Scientist: The target is a pyridoxamine 5'-phosphate oxidase N-terminal domain-containing protein from Actinomycetes: MTPEEARDRFTAARVARLATVSADGVPHLVPVTFAVRGDVVVFAVDHKPKSTTALRRLRNIESNPAVCFLADGYAEDWSRLWWARADGVARVEPPGAEPVAWLVAKYEQYAQRPPEHAVVVTDVHTWSGWAGS

The starting binder is a nanobody: QLQLVESGGGLVQPGGSLRLSCEASGFTISGYAMYWYRQAPGKQRELVAFISIRGVTTYADSVKGRFTISRDNAKNTVYLQMNSLRPEDTAIYYCVTIDIGEDNLDTYWGKGTPVTVSS

Modelled complex:
């Protein structure tokens, strides 16, 4: 799978798994909804839940901005299996007009309730993927 | 109690330079990523420059090579050096930070400092 094909497949996916790492090297993995424009991946953060786990990925990014996103497809016909990964450098930002618009364009739920707390913006330096055959 | 106060804005001719300052009080900037945003009349706020806790910087494409963000943790101050200014740089410039705690996520904006670039 070429980097361009990996980016295209990743972009079309509805959910990815975000990997972050704490300052001590402890991994953290959560599902995210996201949008892509060029080599930029964005996702919104809603801190309304009382759980400190909801903010763990943000604290991880502040201490170690290296992140990885994985999207994949499973089918019983294993020739149709694939995964695509984005590796990059993330930062937490206040909700900017462009990242919010990108999310609103992809998800009805964000169109109804736009993100109001933060977005994470990742500059992707490596797209990679694999497809079965 | 977190406060951010910008200064150094004003009127300048195209091609000129300005240095904006942002003095923080009620917290120590050494533990925070710091941001400069701007808002031109009739437009939405946009990120201009970012500096991480570790000094990693990012710039909007429109200012790359002309603007420099820096921090002086000893003075609790963040700077934006703006060179080769253009009329499209005319905006109110805001100093911003985000407080990410265990169960809070709060964004703090300064009052803004206006910059006008015109002949």
């Amino acid at each position: 799978m070429t980097p361009e094909e990996a980016r295209d497949r990743f972009t079309a996916a509805r959910v990815a798994r975000l990997a972050t790492v704490s300052a001590d090297g402890v991994p953290h993995l959560v599902p995210v909804t996201f949008a892509v424009r060029g080599d930029v991946v964005v996702f919104a953060v809603d801190h309304k839940p009382k759980s400190t786990t909801a903010l763990r990925r943000l604290r991880n990014i502040e201490s170690n901005p290296a992140v990885c996103f994985l999207a994949d497809g499973y089918a019983e016909d294993w020739s149709r299996l694939w995964w695509a990964r984005a590796d990059g450098v993330a930062r937490v930002e206040p909700p900017g007009a462009e990242p919010v618009a990108w999310l609103v364009a992809k998800y009805e739920q964000y169109a109804q309730r736009p993100p109001e707390h933060a977005v994470v913006v990742t500059d992707v330096h490596t797209w990679s993927g694999w497809a079965g055959s | 109690q977190l406060q951010l106060v910008e200064s150094g804005g004003g009127l300048v001719q195209p091609g000129g330079s300005l240095r904006l300052s942002c003095e923080a009080s009620g917290f120590t900037i050494s533990g925070y990523a710091m941001y400069w945003y701007r808002q031109a009349p009739g437009k939405q706020r946009e990120l201009v420059a970012f500096i991480s806790i570790r000094g990693v910087t990012t710039y909007a494409d429109s200012v790359k090579g002309r603007f420099t963000i820096s921090r002086d943790n000893a003075k609790n101050t963040v700077y934006l050096q703006m060179n080769s200014l253009r009329p499209e740089d005319t905006a109110i410039y805001y100093c911003v930070t985000i407080d990410i705690g265990e169960d809070n996520l709060d964004t703090y904006w300064g009052k803004g400092t206006p910059v006008t670039v015109s002949s």

Numbering runs sequentially along each chain, with no antibody scheme. How does the binder sit?

Colleague: All structures and binding effects here are computed, with no experimental measurements behind them. In the binder's CDR3, I98 lies against target V92, E93 and P94, I100 against target L58, R59, E62 and V92, and L105 against target H47, L58, H117 and A118. Binder Y35 and R54 hydrogen-bond to the target backbone at V92 and S63, respectively. Binder F50 meets target R91, while binder Y37, T107 and W109 gather around target P94.

Scientist: What does I98H in CDR3 do to the interaction?

Colleague: Nothing notable; predicted binding holds, and the parent sequence stays. Histidine keeps contact with target V92, bonds to its backbone and reaches E62, but gives up E93 and P94. Other contacts form while binder L105 loses some, so gains and losses may cancel.

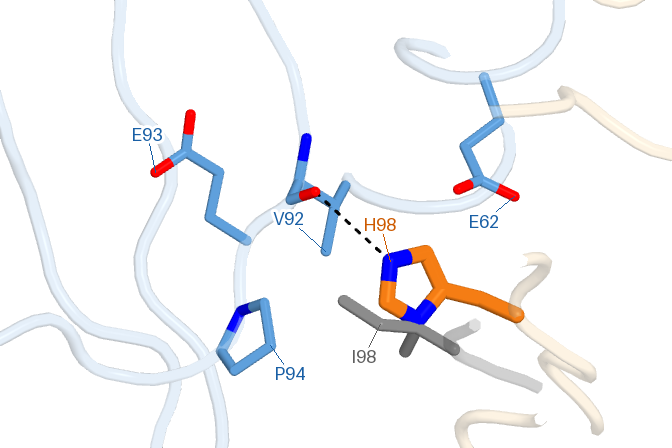
I98H is shown with the old side chain gray, the new one orange, and target E62, V92, E93 and P94 blue. Dashes in these pictures mark polar contacts in a single prediction; the discussion ignores those that don't recur across predictions.

Scientist: Take the claim that L105A, in CDR3, binds better than the parent sequence. Agree or disagree?

Colleague: Disagree; it is predicted to bind far worse. No reliable binding arrangement emerges. Alanine is probably too short to replace leucine against target H47, L58, H117 and A118.

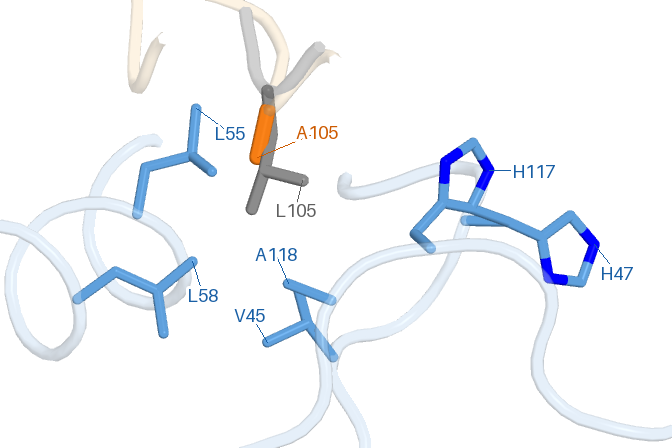
L105A is shown with target V45, H47, L55, L58, H117 and A118.

Scientist: How do you rate I98L+G101A, both in CDR3?

Colleague: Most likely very harmful to predicted binding. The mutant has no dependable placement. Leucine changes the branching beside target V92 to P94, and alanine adds a methyl where glycine skims target L55 and R59. Either mutation could be responsible.

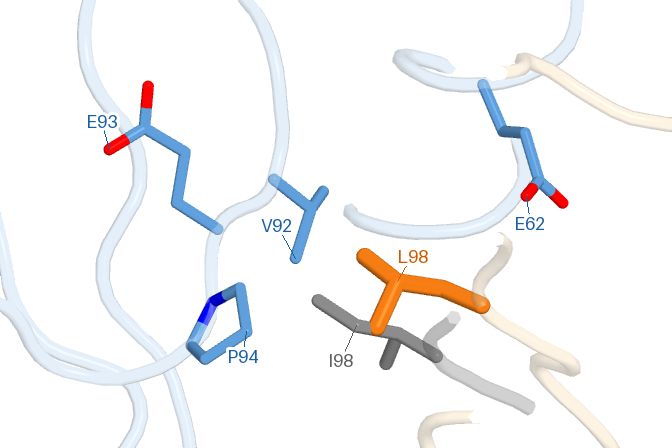
I98L is shown with target E62, V92, E93 and P94.

Scientist: Is it true or false that R54K+V56I, in CDR2, binds more poorly than the parent sequence?

Colleague: False; it is predicted to bind more strongly and becomes the parent sequence. Lysine keeps the bond to target S63's backbone, and isoleucine reaches target P65, where valine has no lasting contact. Binder G101 also gains a backbone bond to target R59. The added nonpolar contact plausibly helps, though neither mutation is tested alone.

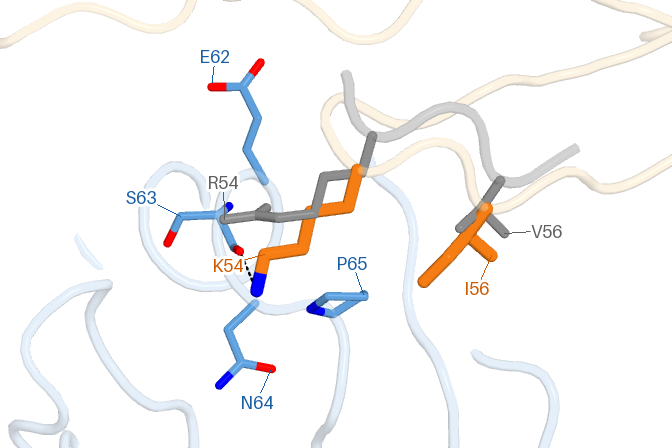
R54K+V56I is shown with target E62, S63, N64 and P65.

Scientist: With T58S in CDR2 and G101N in CDR3 together, is binding increased, decreased or unchanged?

Colleague: Sharply decreased in the prediction, with no convincing fit to the target. Serine removes a methyl near target R91 and D123, while asparagine replaces the glycine whose backbone bonds to target R59. Their effects cannot be separated.

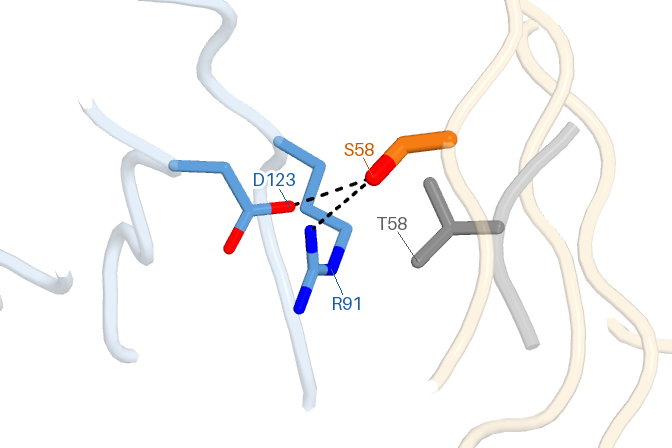
T58S is shown with target R91 and D123.

Scientist: What does T58H do to the interaction?

Colleague: It tightens the predicted interaction and is carried forward. Threonine only grazes target R91 and D123, whereas histidine rests against R91 and hydrogen-bonds to it. The longer, polar ring seems suited to reaching this charged patch.

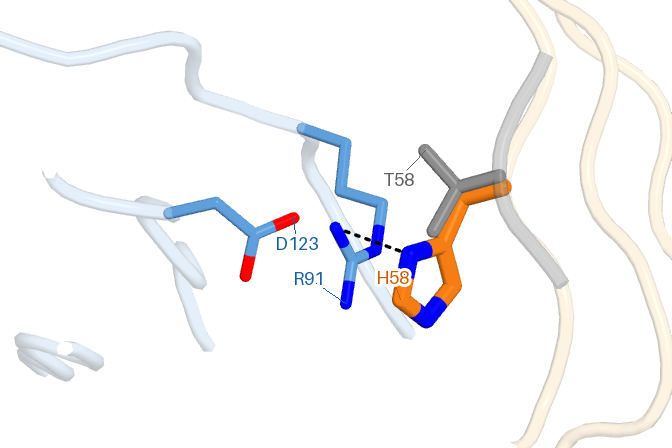
T58H is shown with target R91 and D123.

Scientist: Agree or disagree that Y35V, in CDR1, improves on the parent sequence?

Colleague: Disagree; modelled binding is far worse. Tyrosine lies against target V92 and E93 and bonds to V92's backbone, while valine merely brushes target P94. Contacts appear elsewhere, but apparently cannot replace the ring's reach and its hydroxyl.

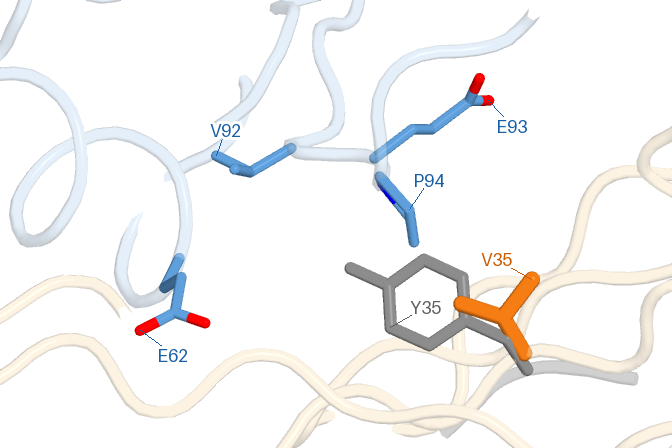
Y35V is shown with target E62, V92, E93 and P94.

Scientist: How would you rate G101I?

Colleague: Very harmful, most likely, according to the prediction. Glycine's backbone bonds to target R59, and the mutant finds no trustworthy position. A branched side chain may crowd that helix or restrict the bend of CDR3.

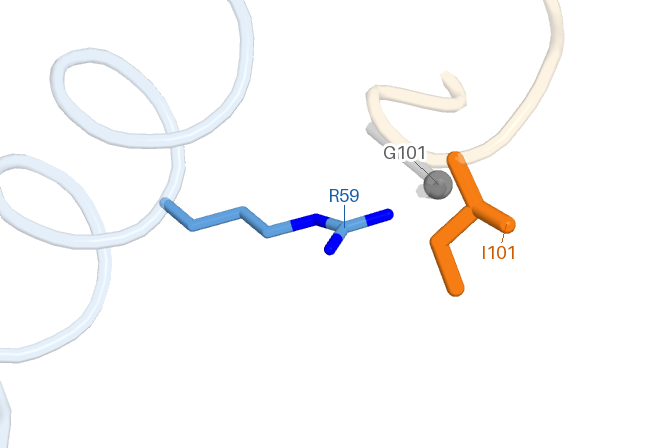
G101I is shown with target R59.

Scientist: Does I98E bind more poorly than the parent sequence, or not?

Colleague: Yes, it is expected to bind far more poorly, and its placement is unresolved. Isoleucine covers target V92, E93 and P94. Glutamate would bring a negative charge against nonpolar groups and near acidic E93, which is probably costly.

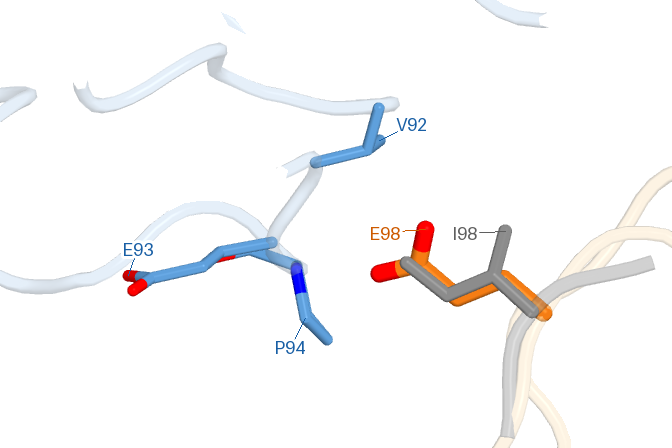
I98E is overlaid on the earlier design's pose, with target V92, E93 and P94.

Scientist: Classify binding after I100F, in CDR3: increased, decreased or unchanged?

Colleague: Greatly decreased, as computed, with no clear bound arrangement. Isoleucine nestles among target L58, R59, E62 and V92, between helix and strand. Phenylalanine is also hydrophobic, so its larger, flat ring is the likelier problem.

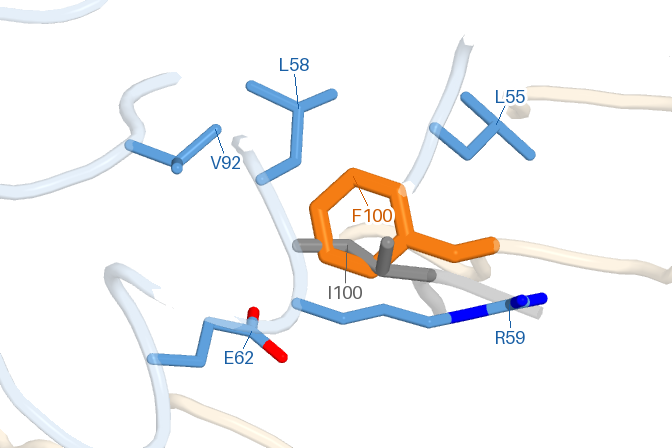
I100F is shown with target L55, L58, R59, E62 and V92.

Scientist: What does F50Q+H58Q, in CDR2, do to the interaction?

Colleague: It loosens the predicted interaction considerably. Both original rings lie against target R91. In the mutant the binder shifts, with Q50 bonding to target A90's backbone and Q58 touching target V89, and the bonds from binder Y35 and K54 disappear. The rings may hold the binder in register, though their separate roles are unclear.

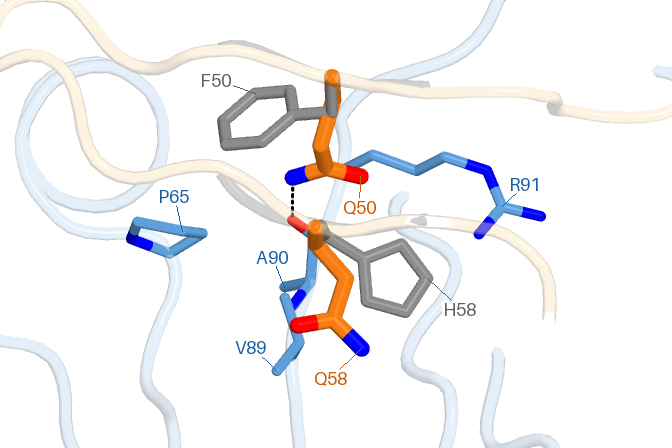
F50Q+H58Q is shown with the old binder overlaid on the new pose, beside target P65, V89, A90 and R91.

Scientist: Consider the claim that A33K+V96A, in CDR1 and CDR3, beats the parent sequence. Agree or disagree?

Colleague: Disagree; predicted binding is much weaker. Lysine makes a salt bridge with target E62, which alanine hardly reaches, and bonds to target V92's backbone. Binder position 96 makes little contact either way. However, binder K54, I56 and H58 lose interactions with target S63, P65 and R91, so the new contacts may come at CDR2's expense.

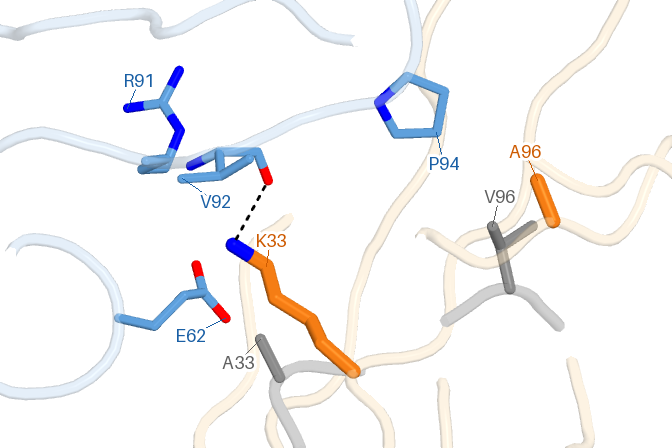
A33K+V96A is shown with target E62, R91, V92 and P94.

Scientist: How do you rate I98H on the current parent sequence?

Colleague: Most likely beneficial to predicted binding, and it is carried forward. Histidine again bonds to target V92's backbone, this time retaining contact with P94. Binder Y35 moves its hydrogen bond from target V92 to E62, which binder A33 now touches too, although binder K54 and H58 lose their bonds to target S63 and R91. The same mutation is neutral in the starting design, so its value appears to depend on the CDR2 changes.

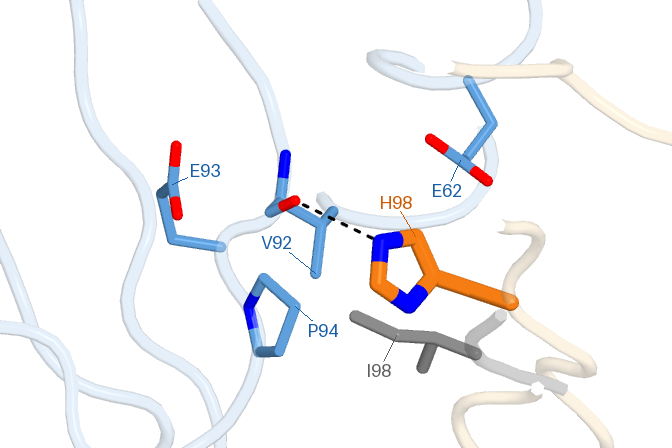
I98H is shown with target E62, V92, E93 and P94.

Scientist: In your opinion, is it true or false that S52H, in CDR2, weakens binding?

Colleague: True; the predicted loss is large, and no credible complex emerges. Serine bonds to target S63's backbone while sitting against P65. A histidine ring probably cannot fit that close approach.

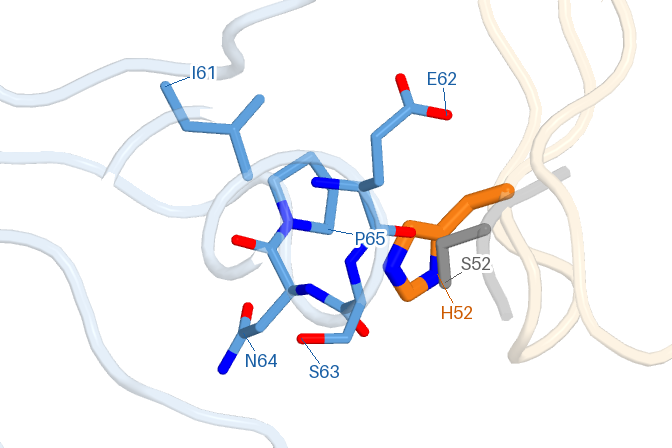
S52H is shown with target I61, E62, S63, N64 and P65.

Scientist: Is binding increased, decreased or unchanged with G101F?

Colleague: Decreased, in the prediction. Glycine and phenylalanine both make only glancing contact with target L55 and R59, so the contacts do not explain the loss.

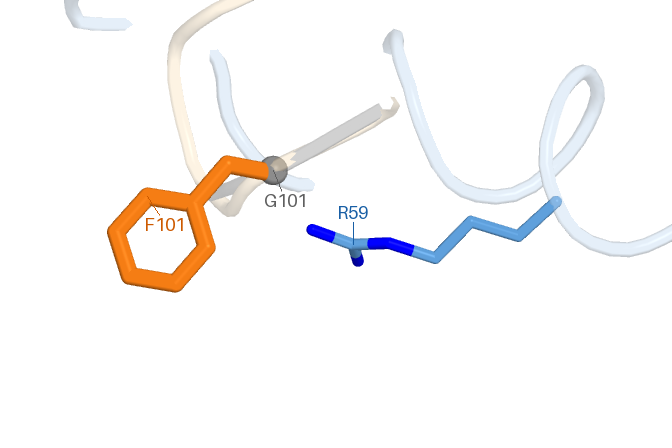
G101F is shown with target R59.

Scientist: What does A33Y do to the interaction?

Colleague: It greatly loosens the modelled interaction, leaving the binder's position uncertain. Alanine now sits directly against target E62, and there is probably too little room for tyrosine.

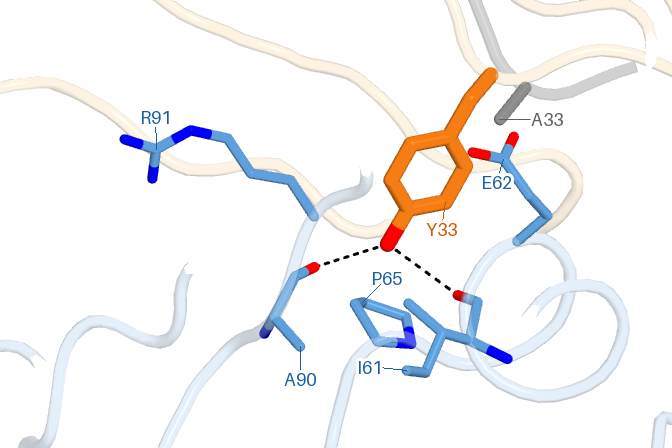
A33Y is shown with target I61, E62, P65, A90 and R91.

Scientist: Agree or disagree that G101W binds better than the parent sequence?

Colleague: Disagree; it is predicted to bind far worse. Tryptophan makes fuller contact with target R59 than glycine does, but neighboring binder I100 loses target L55. Bulk here may disturb how the loop sits, even while adding contact.

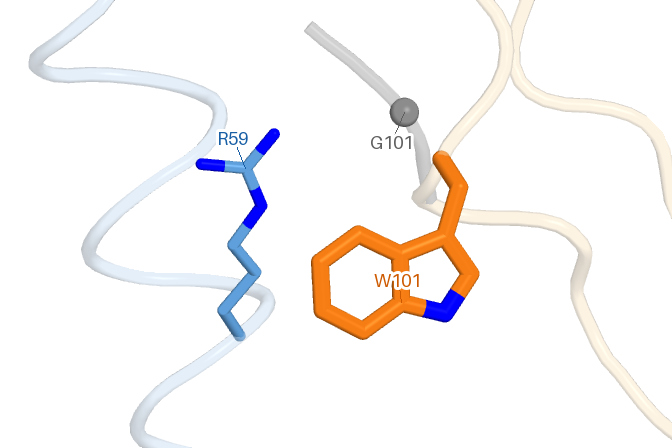
G101W is shown with target R59.

Scientist: Which design comes out best overall?

Colleague: The one carrying R54K+V56I+T58H+I98H: QLQLVESGGGLVQPGGSLRLSCEASGFTISGYAMYWYRQAPGKQRELVAFISIKGITHYADSVKGRFTISRDNAKNTVYLQMNSLRPEDTAIYYCVTHDIGEDNLDTYWGKGTPVTVSS

It is predicted to bind far better than the starting design, with moderate confidence in the interface.

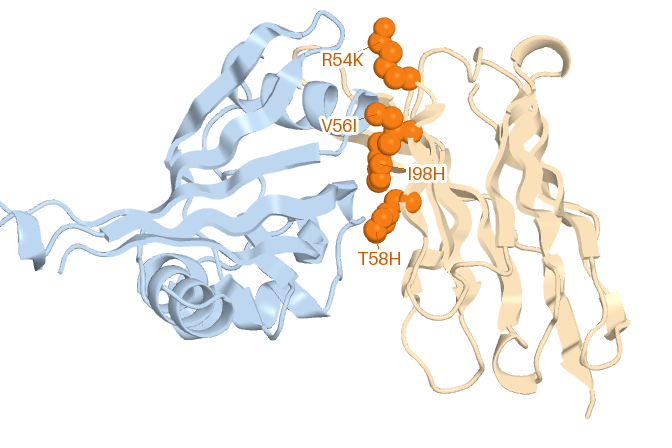
The final complex shows the target in pale blue, the binder in pale orange, and the R54K+V56I+T58H+I98H side chains as orange spheres.

Scientist: What does this target want from a binder?

Colleague: The predictions favor rings along the target's V89 to P94 stretch. Binder F50 covers target P65, V89 and R91, binder H58 now bonds to target D123, and binder Y37 bonds to target E93. With the CDR2 changes present, binder H98 is favored, bonding to target V92's backbone and joining binder T107 and W109 around target P94.

On the helical side, they favor branched, aliphatic binder I100 against target L55, L58, R59 and E62, and binder Y35 reaching E62 with its hydroxyl. Small, polar S52 and nonpolar I56 in the binder suit the target's S63 to P65 stretch.

They also favor keeping the binder's L105, a small A33 and glycine at 101, where every mutant with a replacement fares worse. They weigh against bulkier side chains at binder positions 33, 52, 100 and 101, a negative charge at 98, shortening 35 or 105, and replacing both rings at 50 and 58 with glutamine.